# Designing a minibinder against a hemerythrin domain protein

The binder covers a mostly helical surface of a hemerythrin domain-containing protein from Actinomycetes. Aspartates and glutamates crowd this face, with histidines among them. The binder has 74 residues and meets it with two helices.

Target sequence: MEDLFRRMRSVEADRAAALEEFSALLVAHGEAEENKVYGALKRFRDIDDDEVEHGSEEHAEGNEALLALLEVDEVGSDTWDEKLEDLVEAVTHHLDEEERTILNGARENVPDERRAELAGAFLEERARQLDSGCGDIENVRKIVNR

Starting binder sequence: GMSPEAALREALRELAKYRAKARRRYERSYKRKVKKKGRPLTEEEKAALRARLDREMAYAVRRAKRIFLRRLRQ

A model of the two together, with the target as the first chain:
Amino acid sequence: MEDLFRRMRSVEADRAAALEEFSALLVAHGEAEENKVYGALKRFRDIDDDEVEHGSEEHAEGNEALLALLEVDEVGSDTWDEKLEDLVEAVTHHLDEEERTILNGARENVPDERRAELAGAFLEERARQLDSGCGDIENVRKIVNR
Amino acid sequence: GMSPEAALREALRELAKYRAKARRRYERSYKRKVKKKGRPLTEEEKAALRARLDREMAYAVRRAKRIFLRRLRQ
Repeated sequence: MEDLFRRMRSVEADRAAALEEFSALLVAHGEAEENKVYGALKRFRDIDDDEVEHGSEEHAEGNEALLALLEVDEVGSDTWDEKLEDLVEAVTHHLDEEERTILNGARENVPDERRAELAGAFLEERARQLDSGCGDIENVRKIVNR
Repeated sequence: GMSPEAALREALRELAKYRAKARRRYERSYKRKVKKKGRPLTEEEKAALRARLDREMAYAVRRAKRIFLRRLRQ
């Protein structure tokens, strides 16, 4: 994701194409976690449900920031740059918190075989999401409004 | 854009709301862990929850600063 942030900021890169790639990756990541990982993690005795619920709130916050950027007409305008920085901050915070809390909790409290099953389910769902064109603005609107 | 005073007031309001939410989450998590474990939390467990709260508070400040600067430019 860091390379896409760089490309979305660069006046020399195709910023719209970078955003399109980023949107698909962010939505696929969040949907795969919501659909295949978060619920399954809550079934384990020592998983912190509030950490998982906070992760879902951060997905929503990130999707809201993504939609706000996708809705800006002029790529590279001052408004576009402001919405981009909102998005980068929200996503960076989420990924850092998820690693420190949810994923660390899973490593400590979920047996290795079960974690491998969840990782496989995540990757399958992420691939399905990416193949569906999940980053399209109409789908992002649907996600933000559900 | 907004006057410096108005921009600061809005940023501080958003900061307060975010911090209140983070504190409530911390308090709920603390209580749920004690209940689930059936014992008081260890110092390590308490430190982990405090560290999480501290990171959320720092994020809240960064978020409020961006709100302030954005409103000044508008």

All structures and binding changes here are computational predictions, not observations. Each variant is made from and compared with the parent sequence, the best design so far. Substitutions always refer to the binder.

## R25D + R55K

For R25D + R55K, the predicted binding verdict is unfavorable. In the parent, R25 on helix 1 hydrogen-bonds to target H54 and forms a salt bridge with E57, while R55 on helix 2 pairs with target E97. The variant has no reliable docked structure. Aspartate plausibly repels E57, though the shorter lysine could also contribute.

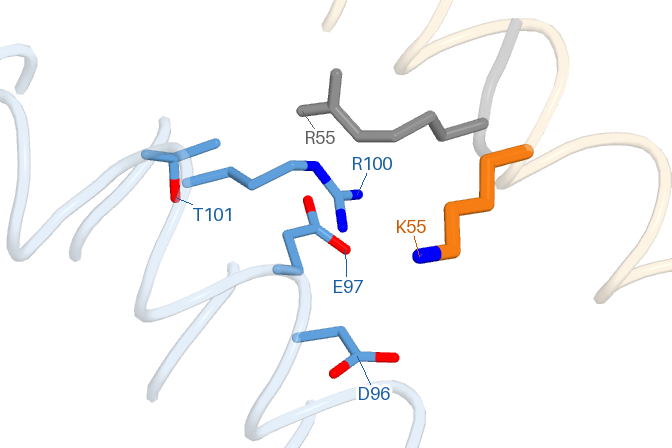
R55K beside target E97 and R100, with the old side chain gray, the new one orange and target residues blue. The close-ups each come from a single predicted structure, whose polar contacts are dashed; the text follows the consensus of the predictions, so the two can differ.

## R66Q + R70K + R73I

Carrying R66Q + R70K + R73I, the binder is predicted to be impaired in binding. These helix 2 arginines form salt bridges in the parent, R66 and R70 with target D86, and R73 with target E82. The variant cannot be placed with confidence, perhaps because less positive charge faces this acidic patch.

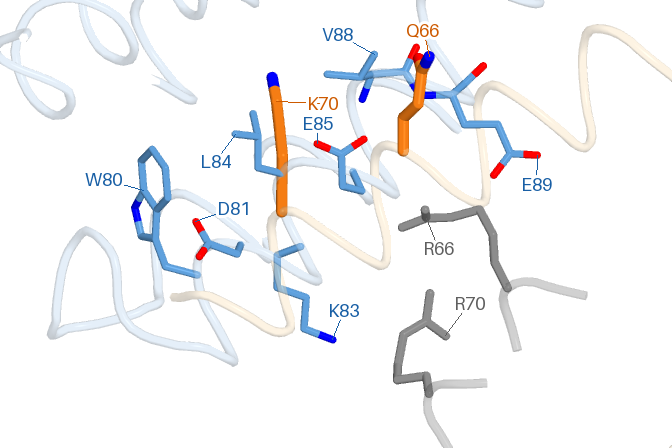
R66Q and R70K near target D81, E85 and E89, with the variant laid onto the parent's pose.

## E56G + Y59G

As far as modelled binding goes, E56G + Y59G is detrimental. On helix 2, E56 hydrogen-bonds to target H54 and H93, and Y59 rests against target E89 and H93. Glycine removes both side chains and tends to destabilize helices, which may explain why no dependable complex emerges.

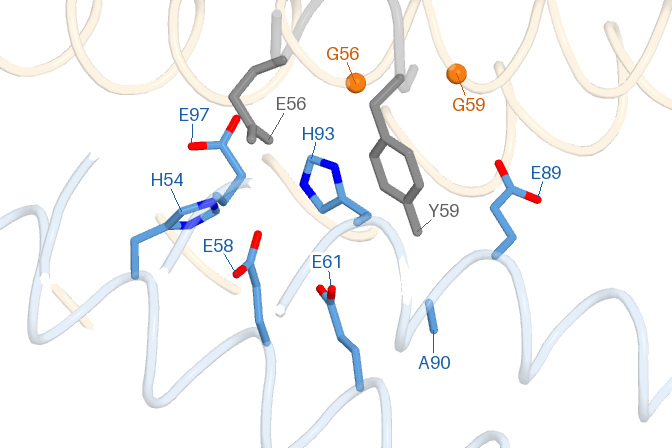
E56G and Y59G opposite target H54, E89 and H93.

## K21S + K36R

The complex bearing K21S + K36R is predicted to be looser than the parent's. On helix 1, K21 only grazes target E57, while K36 hydrogen-bonds to the backbone of target R45 and I47. Bulkier arginine may fit that loop poorly, but the variant's placement is too uncertain to tell.

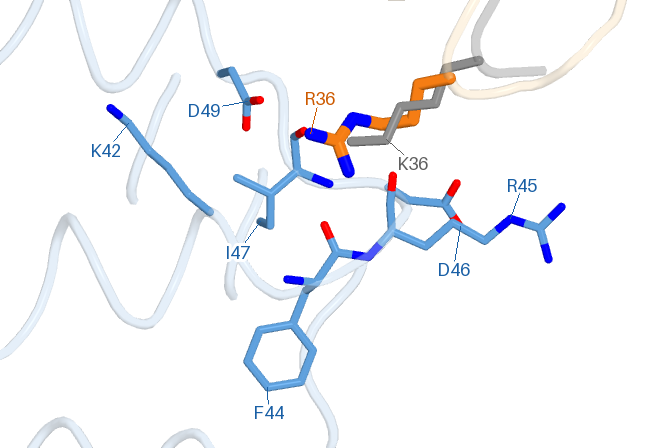
K36R near target R45, I47 and D49, with the variant laid onto the parent's pose.

## K21T + R66K + R70F

One would expect the K21T + R66K + R70F variant to bind more weakly than the parent. It gives no trustworthy pose. Lysine keeps the charge of R66 but may not reproduce its bonds to target D86 and the E82 backbone. The other substitutions each remove a positive charge, so the cause stays open.

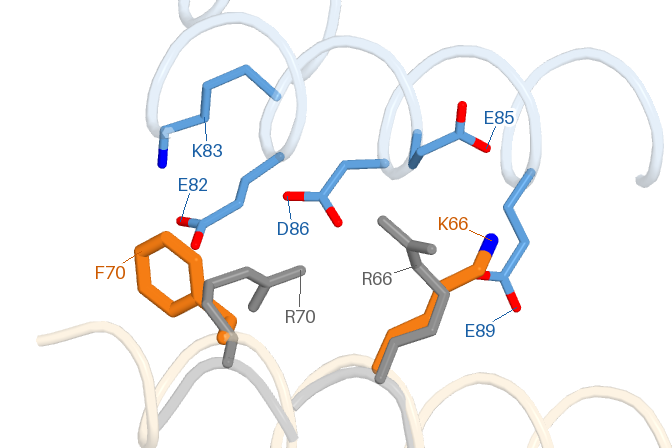
R66K and R70F near target E82, E85 and D86, with the variant laid onto the parent's pose.

## R23Y + R25S

For R23Y + R25S, the predicted verdict is strongly favorable. Position 23 makes no lasting target contact with either side chain. S25 keeps the hydrogen bond to target H54 but gives up the salt bridge to E57. Binder R28 switches from target D50 to E57, while binder K33 and R52 pick up D50. A small, uncharged residue at 25 may allow this rearrangement, although its effect is not isolated. This variant becomes the parent sequence.

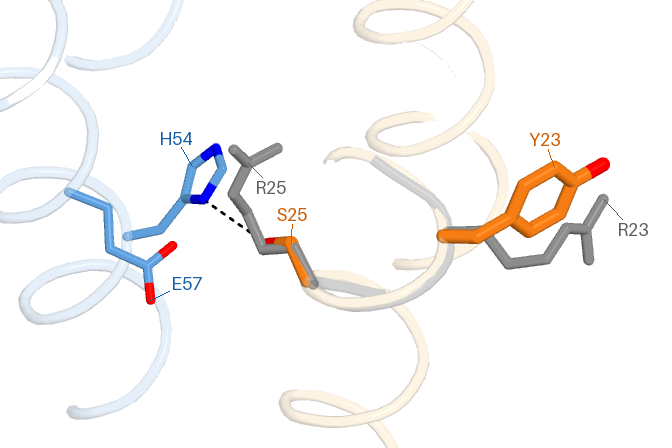
R25S and R23Y with target H54 and E57, the old binder laid onto the new pose.

## K36Y + R70Q + Q74E

Carrying K36Y + R70Q + Q74E, the binder is predicted to be severely impaired. In the current parent, K36 pairs with target D49, R70 lies against E82, and Q74, in the terminal loop, touches D78. The variant has no convincing pose. Losing positive charges while adding a carboxylate near D78 probably suits this surface badly.

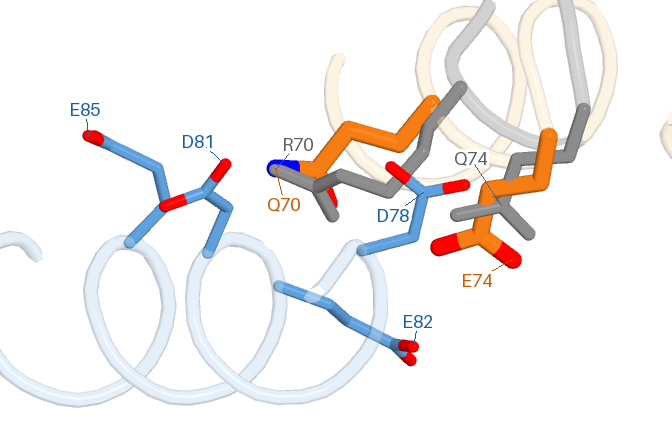
R70Q and Q74E near target D78, D81 and E82.

## R32S + E56V

For modelled binding, R32S + E56V is highly detrimental. R32 on helix 1 forms a salt bridge with target D50 and leans on E53, whereas serine reaches neither. Valine only brushes target H54 and H93, which E56 hydrogen-bonds to. Binder S25 also loses its bond to H54. New contacts elsewhere apparently cannot compensate.

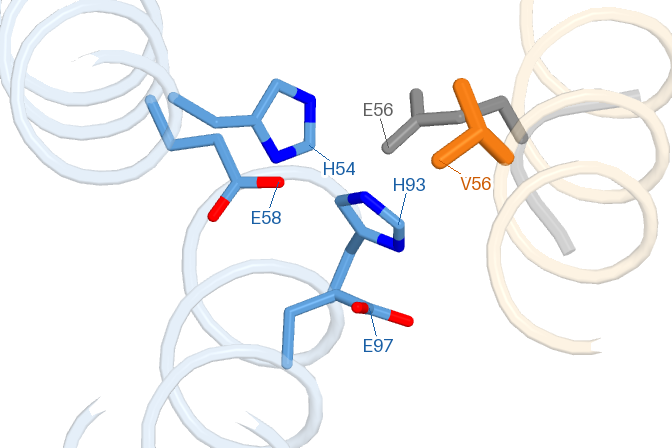
E56V near target H54, E58 and H93.

## E10D + K35A

The complex bearing E10D + K35A is predicted to be tighter than the parent's. Neither helix 1 position holds a steady target contact before or after, so contacts do not explain the gain. Both substitutions are carried forward.

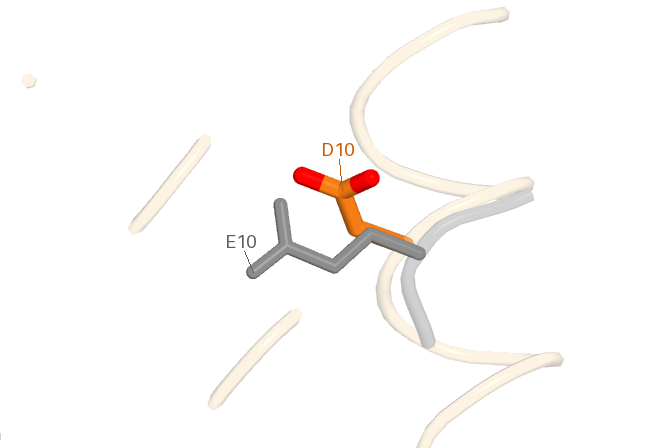
E10D, with no target residue close enough to be drawn.

## R28H + E56K + R70A

One would expect the R28H + E56K + R70A variant to bind about as tightly as the parent. E56 sits near the like-charged target E58. Lysine instead forms salt bridges with E58 and E61 and rests on H93. Meanwhile, H28 loses the salt bridge to target E57, and A70 loses contact with D81 and E82. Gains and losses may cancel, and the parent stays.

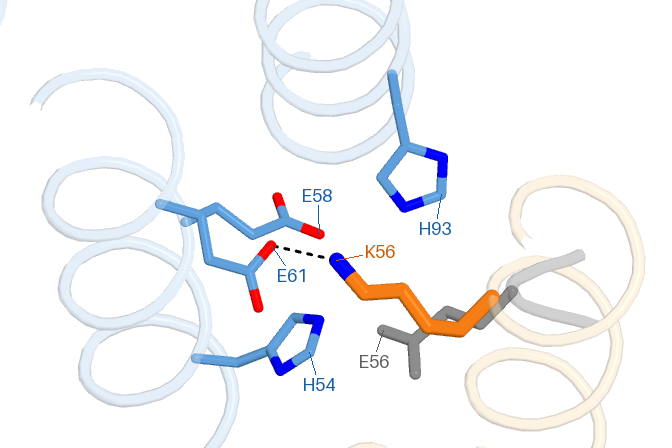
E56K among target H54, E58, E61 and H93.

## R13A + E56K + R70A

For R13A + E56K + R70A, the predicted verdict is favorable. K56 pairs with target E61 and lies against H93, and binder S25 gains a hydrogen bond to target E57. Neither A13 nor A70 keeps any steady contact. Comparison with the preceding variant suggests that retaining R28 lets the charge reversal at 56 pay off, though R13A also differs. This is the new parent sequence.

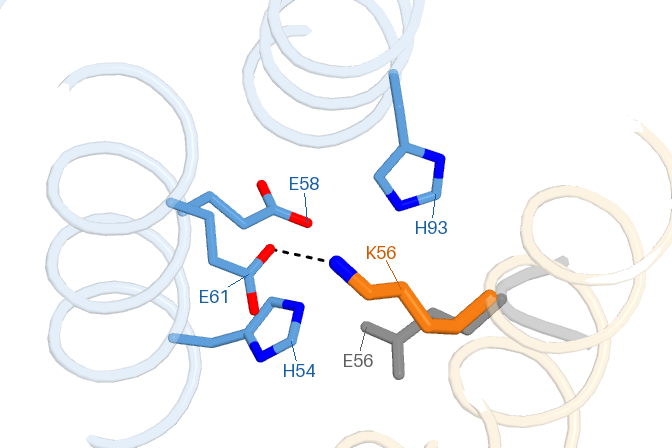
E56K with target H54, E58, E61 and H93.

## R28E + L49F

Carrying R28E + L49F, the binder is predicted to be greatly impaired. E28 loses the salt bridge to target E57 and presumably repels it. On helix 2, F49 presses against target D50, which leucine scarcely reaches, and binder S29 and R32 lose their bonds to D50. Charge reversal and crowding could both be responsible.

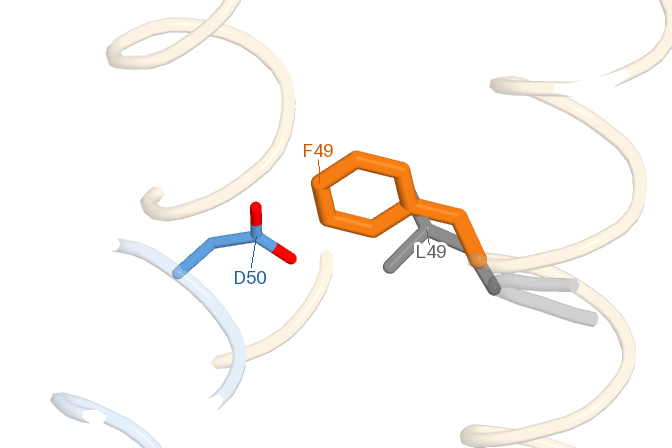
L49F beside target D50.

## R24K + S29A + R32K

In terms of predicted binding, R24K + S29A + R32K is detrimental. Position 24 stays clear of the target. Alanine lacks the hydroxyl that S29 offers target D50, and K32 forms its salt bridge with target E53 instead of D50. Withdrawing both partners from D50 may be the cost.

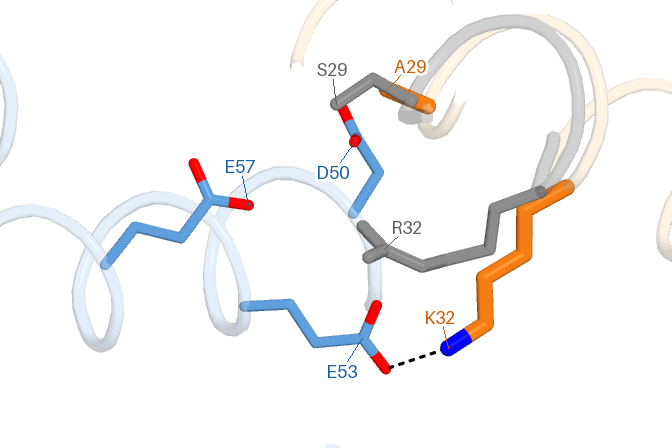
R32K and S29A near target D50, E53 and E57.

## K33R + Y59F + R66F

The complex bearing K33R + Y59F + R66F is predicted to be much looser than the parent's. In the parent, K33 pairs with target D48, Y59 lies against E89 and H93, and R66 pairs with D86 and E89. The variant does not dock reliably. Phenylalanine cannot replace the salt bridges of R66, making it a plausible but unproven cause.

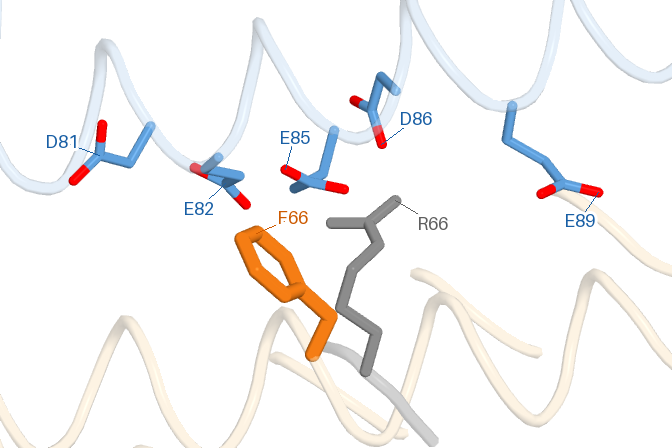
R66F near target E85, D86 and E89.

## Y18F + R32K + A70M

One would expect the Y18F + R32K + A70M variant to bind more tightly than the parent. Position 18 has no steady contact either way. K32 again pairs with target E53, but this time S29 is retained. Methionine's long, flexible side chain lies along target D81, E82 and E85, beyond alanine's reach. Binder R52 and K56 also gain salt bridges to target E51 and E58, respectively. The added packing probably helps, and all three substitutions are kept.

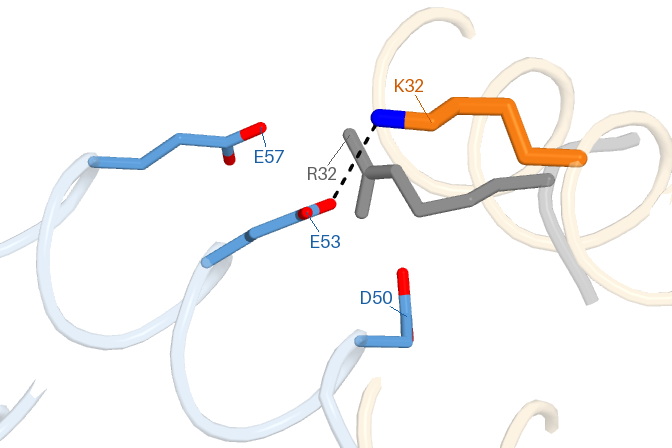
R32K near target D50, E53 and E57.

## R28K + K33Q + R71L

For R28K + K33Q + R71L, the predicted verdict is strongly unfavorable. In the parent, these residues form salt bridges with target E57, D48 and E82, respectively. Glutamine and leucine carry no charge, and lysine shortens the reach at 28, which together may explain the lack of a credible pose. The parent stays.

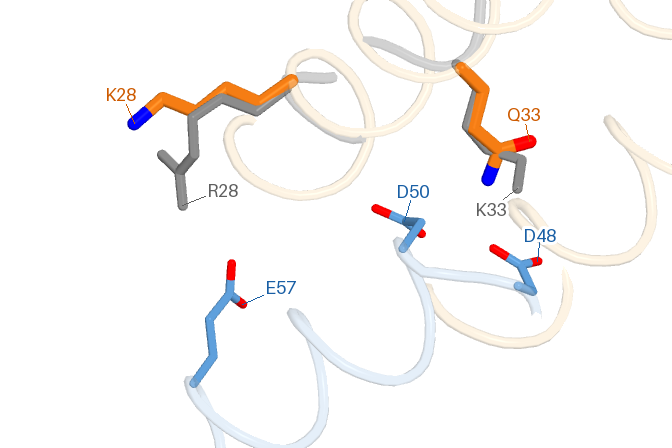
K33Q and R28K near target D48, D50 and E57, with the variant laid onto the parent's pose.

## The best design

The best design carries E10D + R13A + Y18F + R23Y + R25S + R32K + K35A + E56K + R70M. It is predicted to bind far better than the starting binder, with a confidently modelled interface.

Final binder sequence: GMSPEAALRDALAELAKFRAKAYRSYERSYKKKVAKKGRPLTEEEKAALRARLDRKMAYAVRRAKRIFLMRLRQ

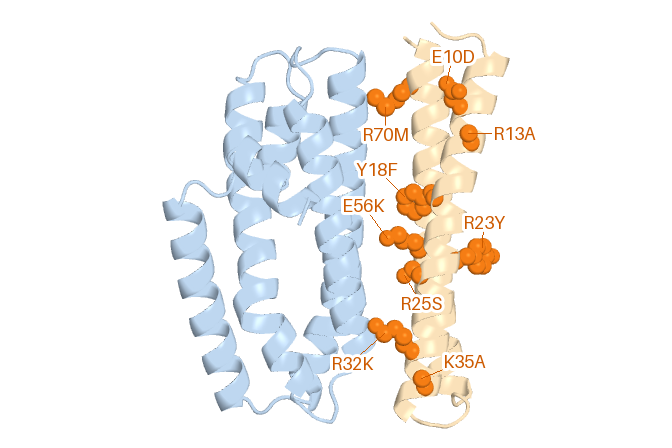
The whole final complex, with the target pale blue, the binder pale orange and side chains that differ from the start as orange spheres.

## What this target wants

The predictions favor long, positive side chains facing the target's carboxylates. On binder helix 1, K21 meets target E61, R28 meets E57, K32 meets E53, K33 meets D48 and K36 meets D49. Small hydroxyls fit between them, with S25 bonding to E57 and S29 to D50.

On binder helix 2, R52 pairs with target D50 and E51, R55 with E97, and K56 with E58 and E61. R63 and R66 share D86, and R71 takes E82. Packing comes from aromatic Y59 against target E89, A90 and H93, and from flexible M70 along D81, E82 and E85.

The predictions discourage acidic residues at 25, 28 and 74, glycines at 56 and 59, stripping polar partners from target D50, and replacing K33, K36 or R66. More positive charge is not always better, since the favored design gives up arginine at 25 and 70. Because every variant combines substitutions, these preferences for individual positions remain inferences.